Nanobody substitutions against an asterid Defective in cullin neddylation protein

Target, a Defective in cullin neddylation protein from asterids, possibly a single domain: MRKGNNKKGYSNPTSSSYSSASGRAVNEWEYYDQLYNTYANKSCGMIDPEGIERLCSDLQVAHTDVRILMLAWKMQAEKQGYFTLEEWRRGLKRLRADTIAKLKKALPELQQEVRRSTNILDFYTYAFKYCLTGMKKS

Starting nanobody: QVQLVETGGGLVQAGGSLRLSCATSGFTFIFNAMGWYRQAPGKERELVASINPRSGTDYADSVKGRFTISRDNAKNTISLEMNSLKPDDTAVYYCNIISPFGRENKNWGQGTQVTVSS

Predicted structure:
Amino acid sequence: MRKGNNKKGYSNPTSSSYSSASGRAVNEWEYYDQLYNTYANKSCGMIDPEGIERLCSDLQVAHTDVRILMLAWKMQAEKQGYFTLEEWRRGLKRLRADTIAKLKKALPELQQEVRRSTNILDFYTYAFKYCLTGMKKS
Amino acid sequence: QVQLVETGGGLVQAGGSLRLSCATSGFTFIFNAMGWYRQAPGKERELVASINPRSGTDYADSVKGRFTISRDNAKNTISLEMNSLKPDDTAVYYCNIISPFGRENKNWGQGTQVTVSS
């Protein structure tokens, strides 16, 4: 079983010859989860539409920009306007991006990946399904 | 960046018809929902019609059966056909983008004035 389950980050001896500057061992998900919690709505525990807007602002892309849909595709996010922690972990781990700076650097590579002949139809199919839910209320 | 240009407004008698158009650029049109909004003097802007990327539509009760929203993905435009117009429909009409994540684009166009005389 891969290490995929979310656990509290605690100090541990590690195979590394260094301890962190804080003296605390970091599990593989800690920085991904910290970044998630920056955008998650405290009431529902998920990144919601407002959180996605703040994420887009920090990435310096509009929330109408297709690159955010490509990020959602990488996460295989299901509910329009929401990202779960499991979706976030899956997508950002695959992008190797546990900071905004790294995520911003990963966007051009993600665009290239989507444009490959093996991926482009899958992306379009995903994006249309993701965008189907709900008319907006006034 | 994003540009939204509303056209087709004017002065019309009650019972008449108008067709509004919204030209868009600066975003990927086919993945975004779109809406028509209106703002009468002294009132808040309200959503009157919306259309999702697969052309599913929704309408405010006040315009149901009289207004029809449509989209043209080849031209990156939306339209609003307004029939059986009433003086209460008098407003500035705006289009806007509703992102895949449910939020309106921050920047509004100039809008187009619709005036319905009795």
């Amino acid at each position: 079983m891969r290490k995929g389950n979310n656990k509290k980050g605690y100090s541990n001896p590690t195979s590394s010859s260094y301890s962190s500057a804080s003296g605390r061992a970091v599990n593989e998900w800690e920085y991904y989860d910290q970044l998630y919690n920056t955008y998650a709505n405290k009431s529902c525990g998920m990144i919601d539409p407002e959180g996605i807007e703040r994420l887009c602002s920090d990435l310096q892309v509009a929330h109408t920009d297709v690159r955010i849909l490509m990020l959602a595709w990488k996460m295989q996010a299901e509910k329009q306007g929401y990202f779960t922690l499991e979706e976030w972990r899956r997508g950002l781990k695959r992008l190797r991006a546990d900071t905004i700076a790294k995520l911003k650097k990963a966007l051009p590579e993600l665009q290239q990946e989507v444009r490959r002949s093996t991926n482009i139809l899958d992306f379009y199919t995903y994006a249309f399904k993701y965008c189907l839910t709900g008319m907006k209320k006034s | 960046q994003v540009q939204l240009v509303e056209t087709g407004g004017g002065l019309v008698q009650a019972g008449g018809s108008l067709r509004l158009s919204c030209a868009t650029s600066g975003f990927t049109f086919i993945f975004n929902a779109m809406g028509w909004y209106r703002q009468a003097p002294g009132k808040e802007r309200e959503l009157v019609a919306s259309i999702n990327p697969r052309s599913g539509t929704d309408y405010a009760d006040s315009v149901k059966g009289r207004f029809t929203i449509s989209r043209d993905n080849a031209k990156n435009t939306i339209s609003l056909e307004m029939n059986s117009l009433k003086p209460d429909d008098t407003a500035v009409y705006y289009c806007n983008i509703i992102s895949p994540f449910g939020r309106e684009n921050k920047n509004w166009g100039q809008g187009t004035q619709v005036t319905v005389s009795s």

The site is mostly helical. Binder F31, in CDR1, lies against target V66, L69, F123, Y124, A127 and F128, while CDR2 covers target F128, C131, L132 and M135. In CDR3, binder F101 sits among target I52, I68, L69 and Y130, and binder R103 pairs with target E53. Numbering is sequential along each chain, with no antibody scheme.

All structures and outcomes here are computed, and none is measured. Each candidate makes substitutions in the incumbent, the best binder so far.

The first candidate changes T to L at position 28, G to R at position 56 and E to D at position 104, and ranks far lower. Binder T28 and G56 only graze the target, and E104 bonds to target H63 through backbone, which aspartate also has. With no reliable pose for the variant, the cause is unclear.

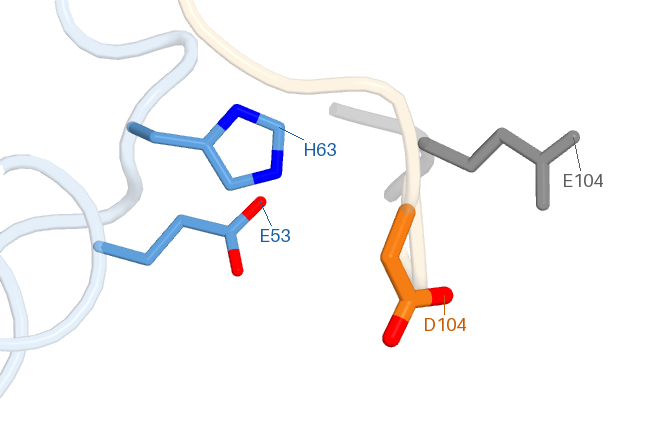
E to D at position 104, with the old side chain gray, the new one orange and target E53 and H63 blue. Throughout, dashed lines are the polar contacts of just the one model drawn; the description keeps to bonds found in a majority of the models.

G to I at position 56, in CDR2, comes out ahead in the prediction and becomes the incumbent. Glycine brushes target M135, isoleucine also brushes L132, and binder F101 gains target A72. A branched hydrophobic side chain may suit these nonpolar neighbours or stiffen the loop, though such light contacts explain little.

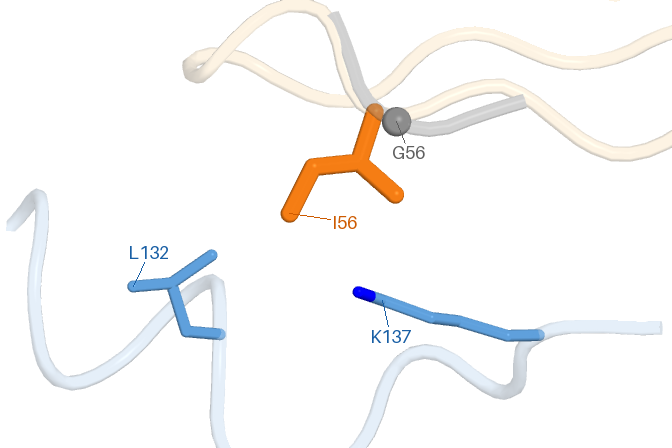
G to I at position 56, beside target L132 and K137.

Changing N to L at position 32, R to M at position 54 and E to T at position 104 is predicted to diminish binding greatly. No dependable pose emerges. Leucine cannot reproduce the hydrogen bond from binder N32 to the backbone of target T64, which may contribute.

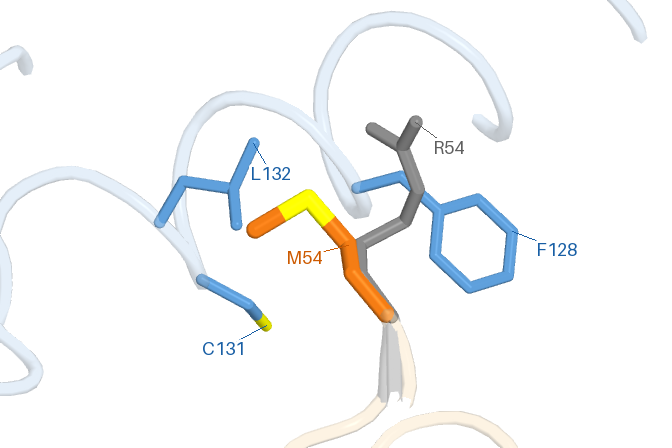
R to M at position 54, laid onto the earlier pose near target F128, C131 and L132.

R to F at position 54, alone, ranks far worse. The arginine rests on target F128 and L132. An aromatic ring looks suited to that surface, yet the variant cannot be placed with confidence, and the contacts offer no explanation.

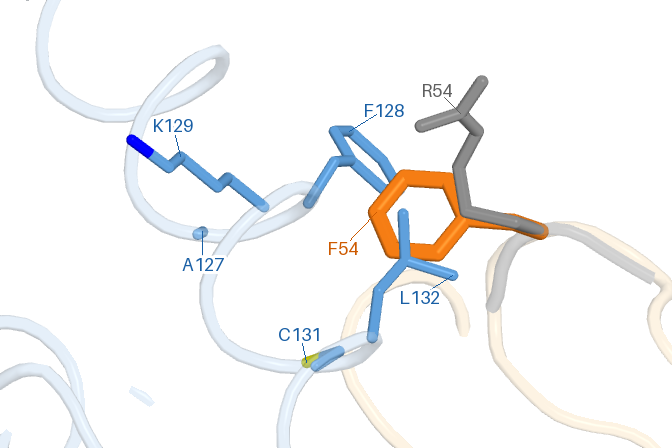
R to F at position 54, laid onto the earlier pose near target A127, F128, C131 and L132.

With R to F at position 54 and P to L at position 100, computed binding goes down sharply. Both new side chains keep their predecessors' contacts and add target C131. However, binder F31 and P53 leave target F128 and binder S99 stops resting on target T64, so the local gains may cost fit elsewhere.

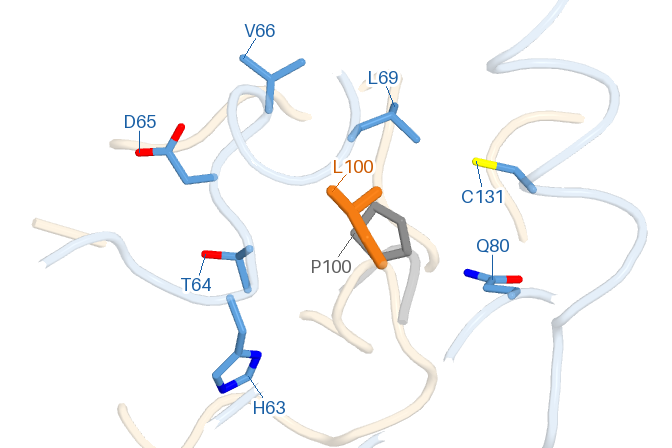
P to L at position 100, among target T64, L69, Q80 and C131.

The next candidate changes N to Y at position 32, P to A at position 100 and R to N at position 103, and comes out far behind. Binder Y32 adds contacts with target V66 and L69, but the small A100 loses target L69, and N103 trades the salt bridge to target E53 for a hydrogen bond. Binder P53 and S99 also lose packing, so no single cause stands out.

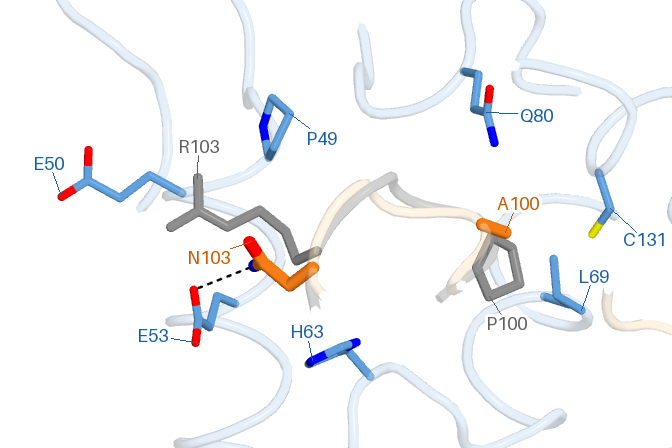
R to N at position 103 and P to A at position 100, with target E53, H63, L69 and Q80.

T to S at position 28, N to D at position 32 and S to D at position 99 together rank far lower. Binder N32 and S99 hydrogen-bond to target T64 and H63 respectively. Carboxylates may be poorly tolerated against that loop, although there is no trustworthy pose to check.

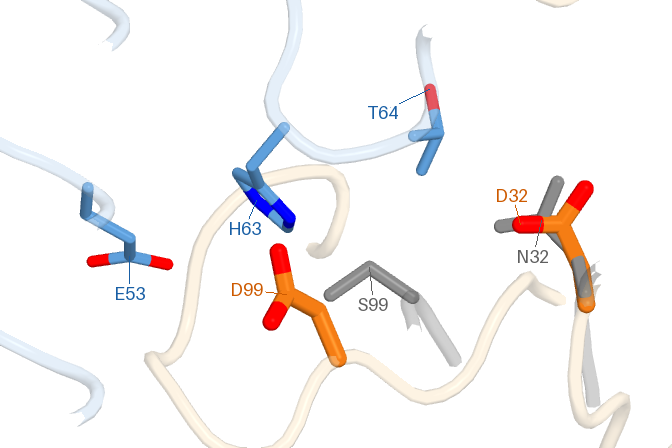
S to D at position 99 and N to D at position 32, laid onto the earlier pose near target H63 and T64.

Combining D to R at position 58, Y to H at position 59 and P to M at position 100 ranks much worse. Methionine keeps target L69 and adds T64 and C131. Meanwhile the hydrogen bonds from binder D58 to target S138 vanish and binder P53 leaves target C131, losses that may outweigh the added packing.

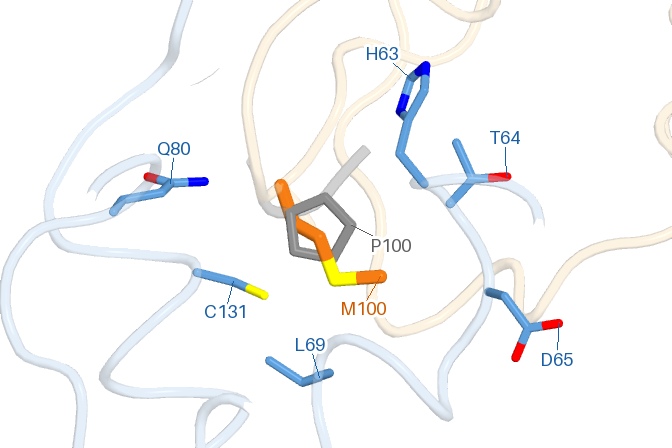
P to M at position 100, among target T64, L69, Q80 and C131.

On its own, P to L at position 100 sends computed binding far down. Proline touches target L69 and bonds through its backbone to target Q80, whereas the leucine variant finds no settled pose. In this background, the rigid ring may help shape CDR3.

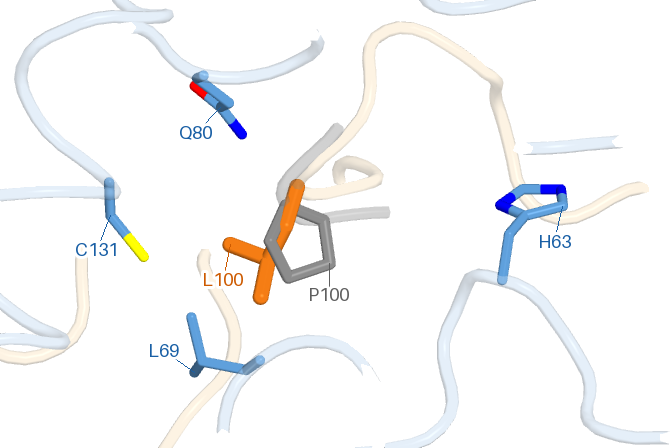
P to L at position 100, with target H63, L69, Q80 and C131.

A candidate with S to G at position 99, P to F at position 100 and E to K at position 104 falls far behind in the prediction. Its placement is uncertain. It removes both the hydroxyl that bonds to target H63 and the proline ring, plausibly loosening CDR3.

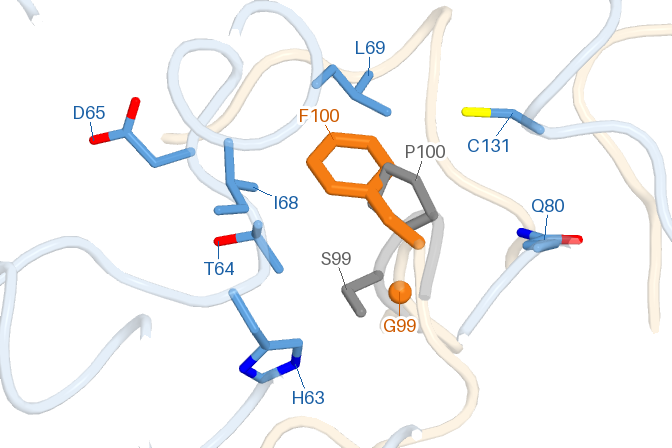
P to F at position 100 and S to G at position 99, near target H63, T64, L69 and Q80.

P to I at position 53, D to G at position 58 and P to V at position 100 rank lower. Binder I53 exchanges target C131 for L132, G58 loses target S138, and V100 touches target Q80 and C131 but gives up L69 and the bond to Q80. Binder N32 also loses its bond to target T64, so weaker hydrogen bonding may be involved.

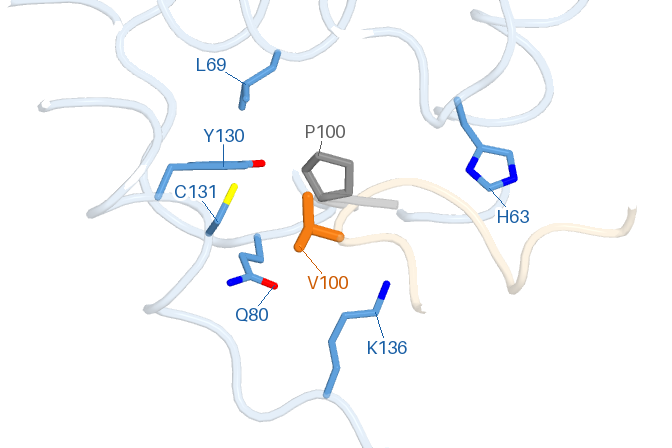
P to V at position 100, with target L69, Q80, Y130 and C131.

Changing I to R at position 30, R to F at position 54 and P to L at position 100 ranks far higher, and all three carry forward. Binder F54 now lies on target A127, F128 and C131. Binder L100 meets target Q80 and C131 and forms a backbone-to-backbone hydrogen bond with G81, while binder T28 gains a bond to the backbone of target V66.

Only R30 separates this candidate from the earlier F54 and L100 pair, so it makes the difference in this background. Yet it merely grazes target Y124, where isoleucine grazed Y124 and F128. Its own contacts do not explain the gain, which may come from a shift in how the loops sit.

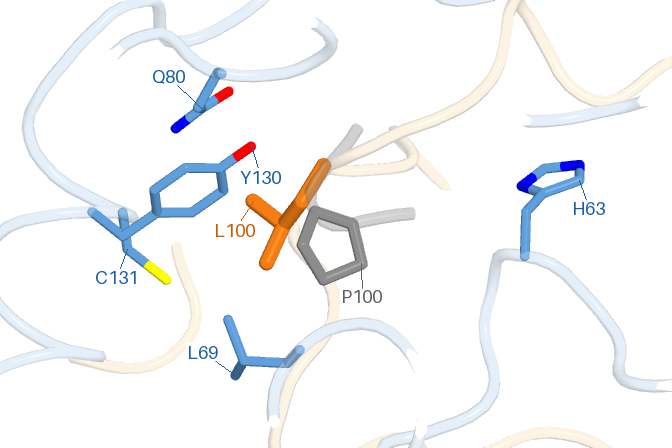
P to L at position 100, surrounded by target H63, L69, Q80, Y130 and C131.

R to I at position 103 with E to K at position 104 is predicted to boost binding, giving a new incumbent. Isoleucine forfeits the salt bridge but still touches target P49 and E53 and adds I52 and H63, suggesting that nonpolar packing can serve here. Binder L100 gains target L69 and loses its G81 bond, and binder F101 leaves target A72 and F83. Position 104 has no stable contact before or after, though its charge reversal may matter.

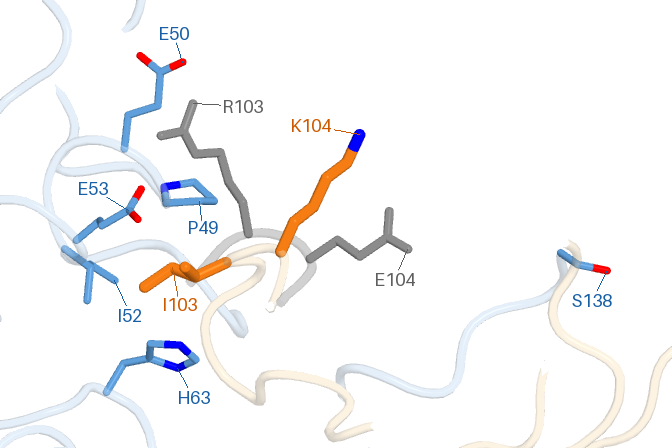
R to I at position 103 and E to K at position 104, near target P49, I52, E53 and H63.

With T to W at position 28, S to T at position 99 and F to V at position 101, the candidate ranks far worse. No convincing pose results. Tryptophan removes the hydroxyl that bonds to target V66, and valine is probably too short to span target I52, I68, L69 and Y130.

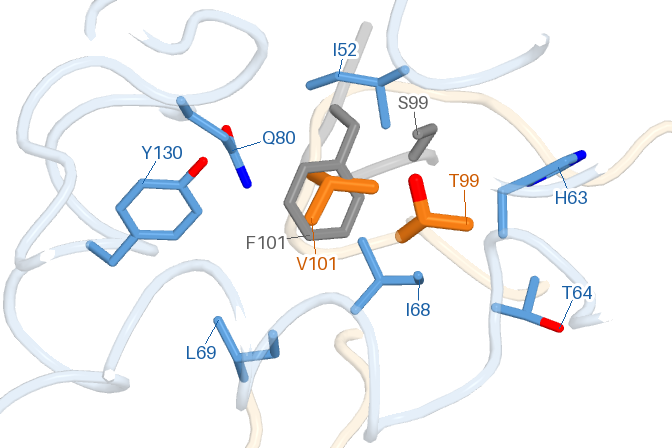
F to V at position 101 and S to T at position 99, with target I52, H63, I68, L69 and Y130.

P to R at position 53, I to E at position 56 and L to I at position 100 drive computed binding steeply down. Binder P53 and I56 rest on target C131 and L132 respectively, where charges may fit poorly. Isoleucine might also fit target L69 and C131 differently from leucine, but the pose is too uncertain to tell.

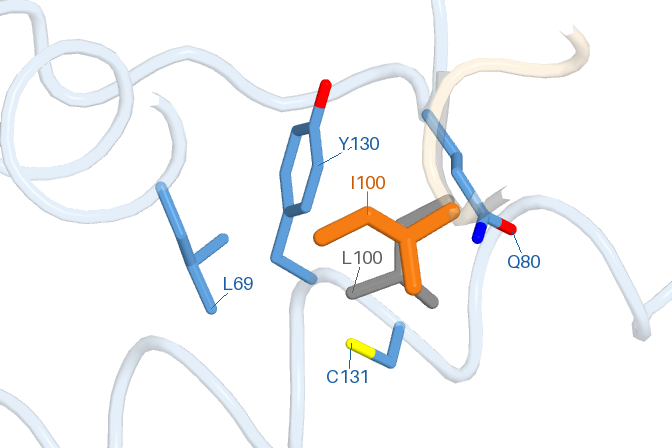
L to I at position 100, beside target L69, Q80, Y130 and C131.

Substituting R to L at position 30, F to V at position 31 and I to N at position 103 comes out far behind. Binder L30 still skims target Y124, but V31 loses target F123 and Y124, and N103 retains only target E53. Binder T28 also loses its hydrogen bonds. Reduced hydrophobic coverage is a likely contributor.

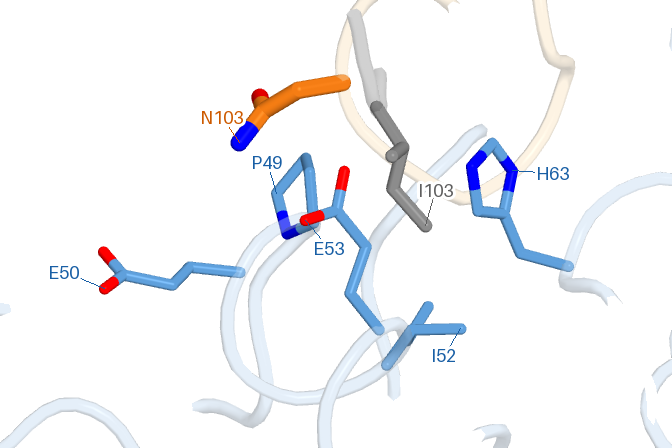
I to N at position 103, near target P49, I52, E53 and H63.

F to H at position 31, F to V at position 101 and I to D at position 103 rank much lower. The variant has no reliable placement. Shrinking both phenylalanines probably weakens packing around target L69, and aspartate may repel target E53.

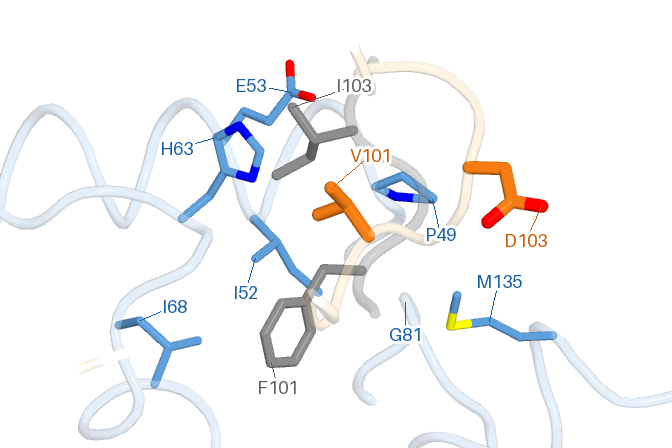
F to V at position 101 and I to D at position 103, with target P49, I52, E53 and I68.

R to I at position 30 with F to W at position 54 is predicted to diminish binding sharply. Tryptophan keeps target A127, F128 and C131, but binder I30 makes no lasting contact and T28 loses its bonds to target T64 and V66. This fits an indirect role for R30, although the larger ring could also be responsible.

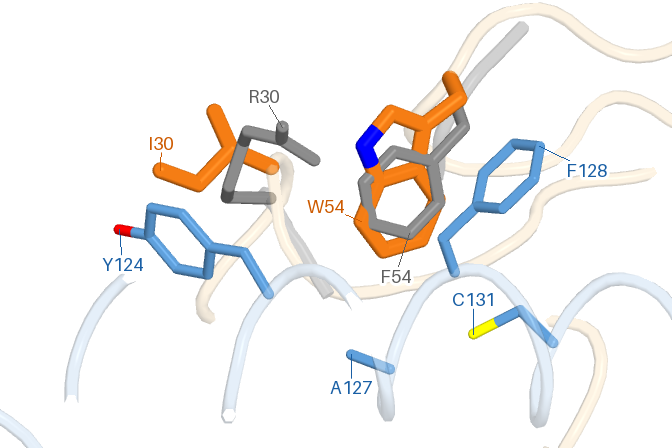
F to W at position 54 and R to I at position 30, near target Y124, A127, F128 and C131.

The best design overall ranks far above the start and has a confidently predicted interface. It carries R30, F54, I56, L100, I103 and K104: QVQLVETGGGLVQAGGSLRLSCATSGFTFRFNAMGWYRQAPGKERELVASINPFSITDYADSVKGRFTISRDNAKNTISLEMNSLKPDDTAVYYCNIISLFGIKNKNWGQGTQVTVSS

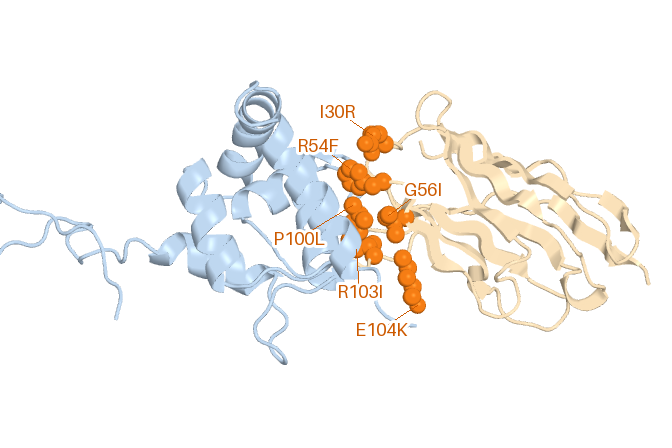
The whole final complex, with the target pale blue, the binder pale orange and side chains that differ from the start as orange spheres.

The predictions favor a largely hydrophobic interface built on binder F31, against target V66, L69, F123 and Y124, and binder F101, against target I52, I68, L69 and Y130. Around these rings, binder P53, F54 and I56 cover the target helix from A127 to L132, L100 bridges target L69 and C131, and I103 rests by target P49 and I52. Small neutral polar residues at binder positions 28, 32 and 99 supply hydrogen bonds to the target stretch from H63 to V66.

Context matters, since F54 and L100 come out ahead only in candidates that also carry R30. The predictions argue against shrinking the central phenylalanines, placing acids at binder positions 32, 99 or 103, and putting charges at 53 and 56, though these warnings rest on combined substitutions. They favor added packing that preserves the binder's hydrogen bonds to the target loop around H63 and T64.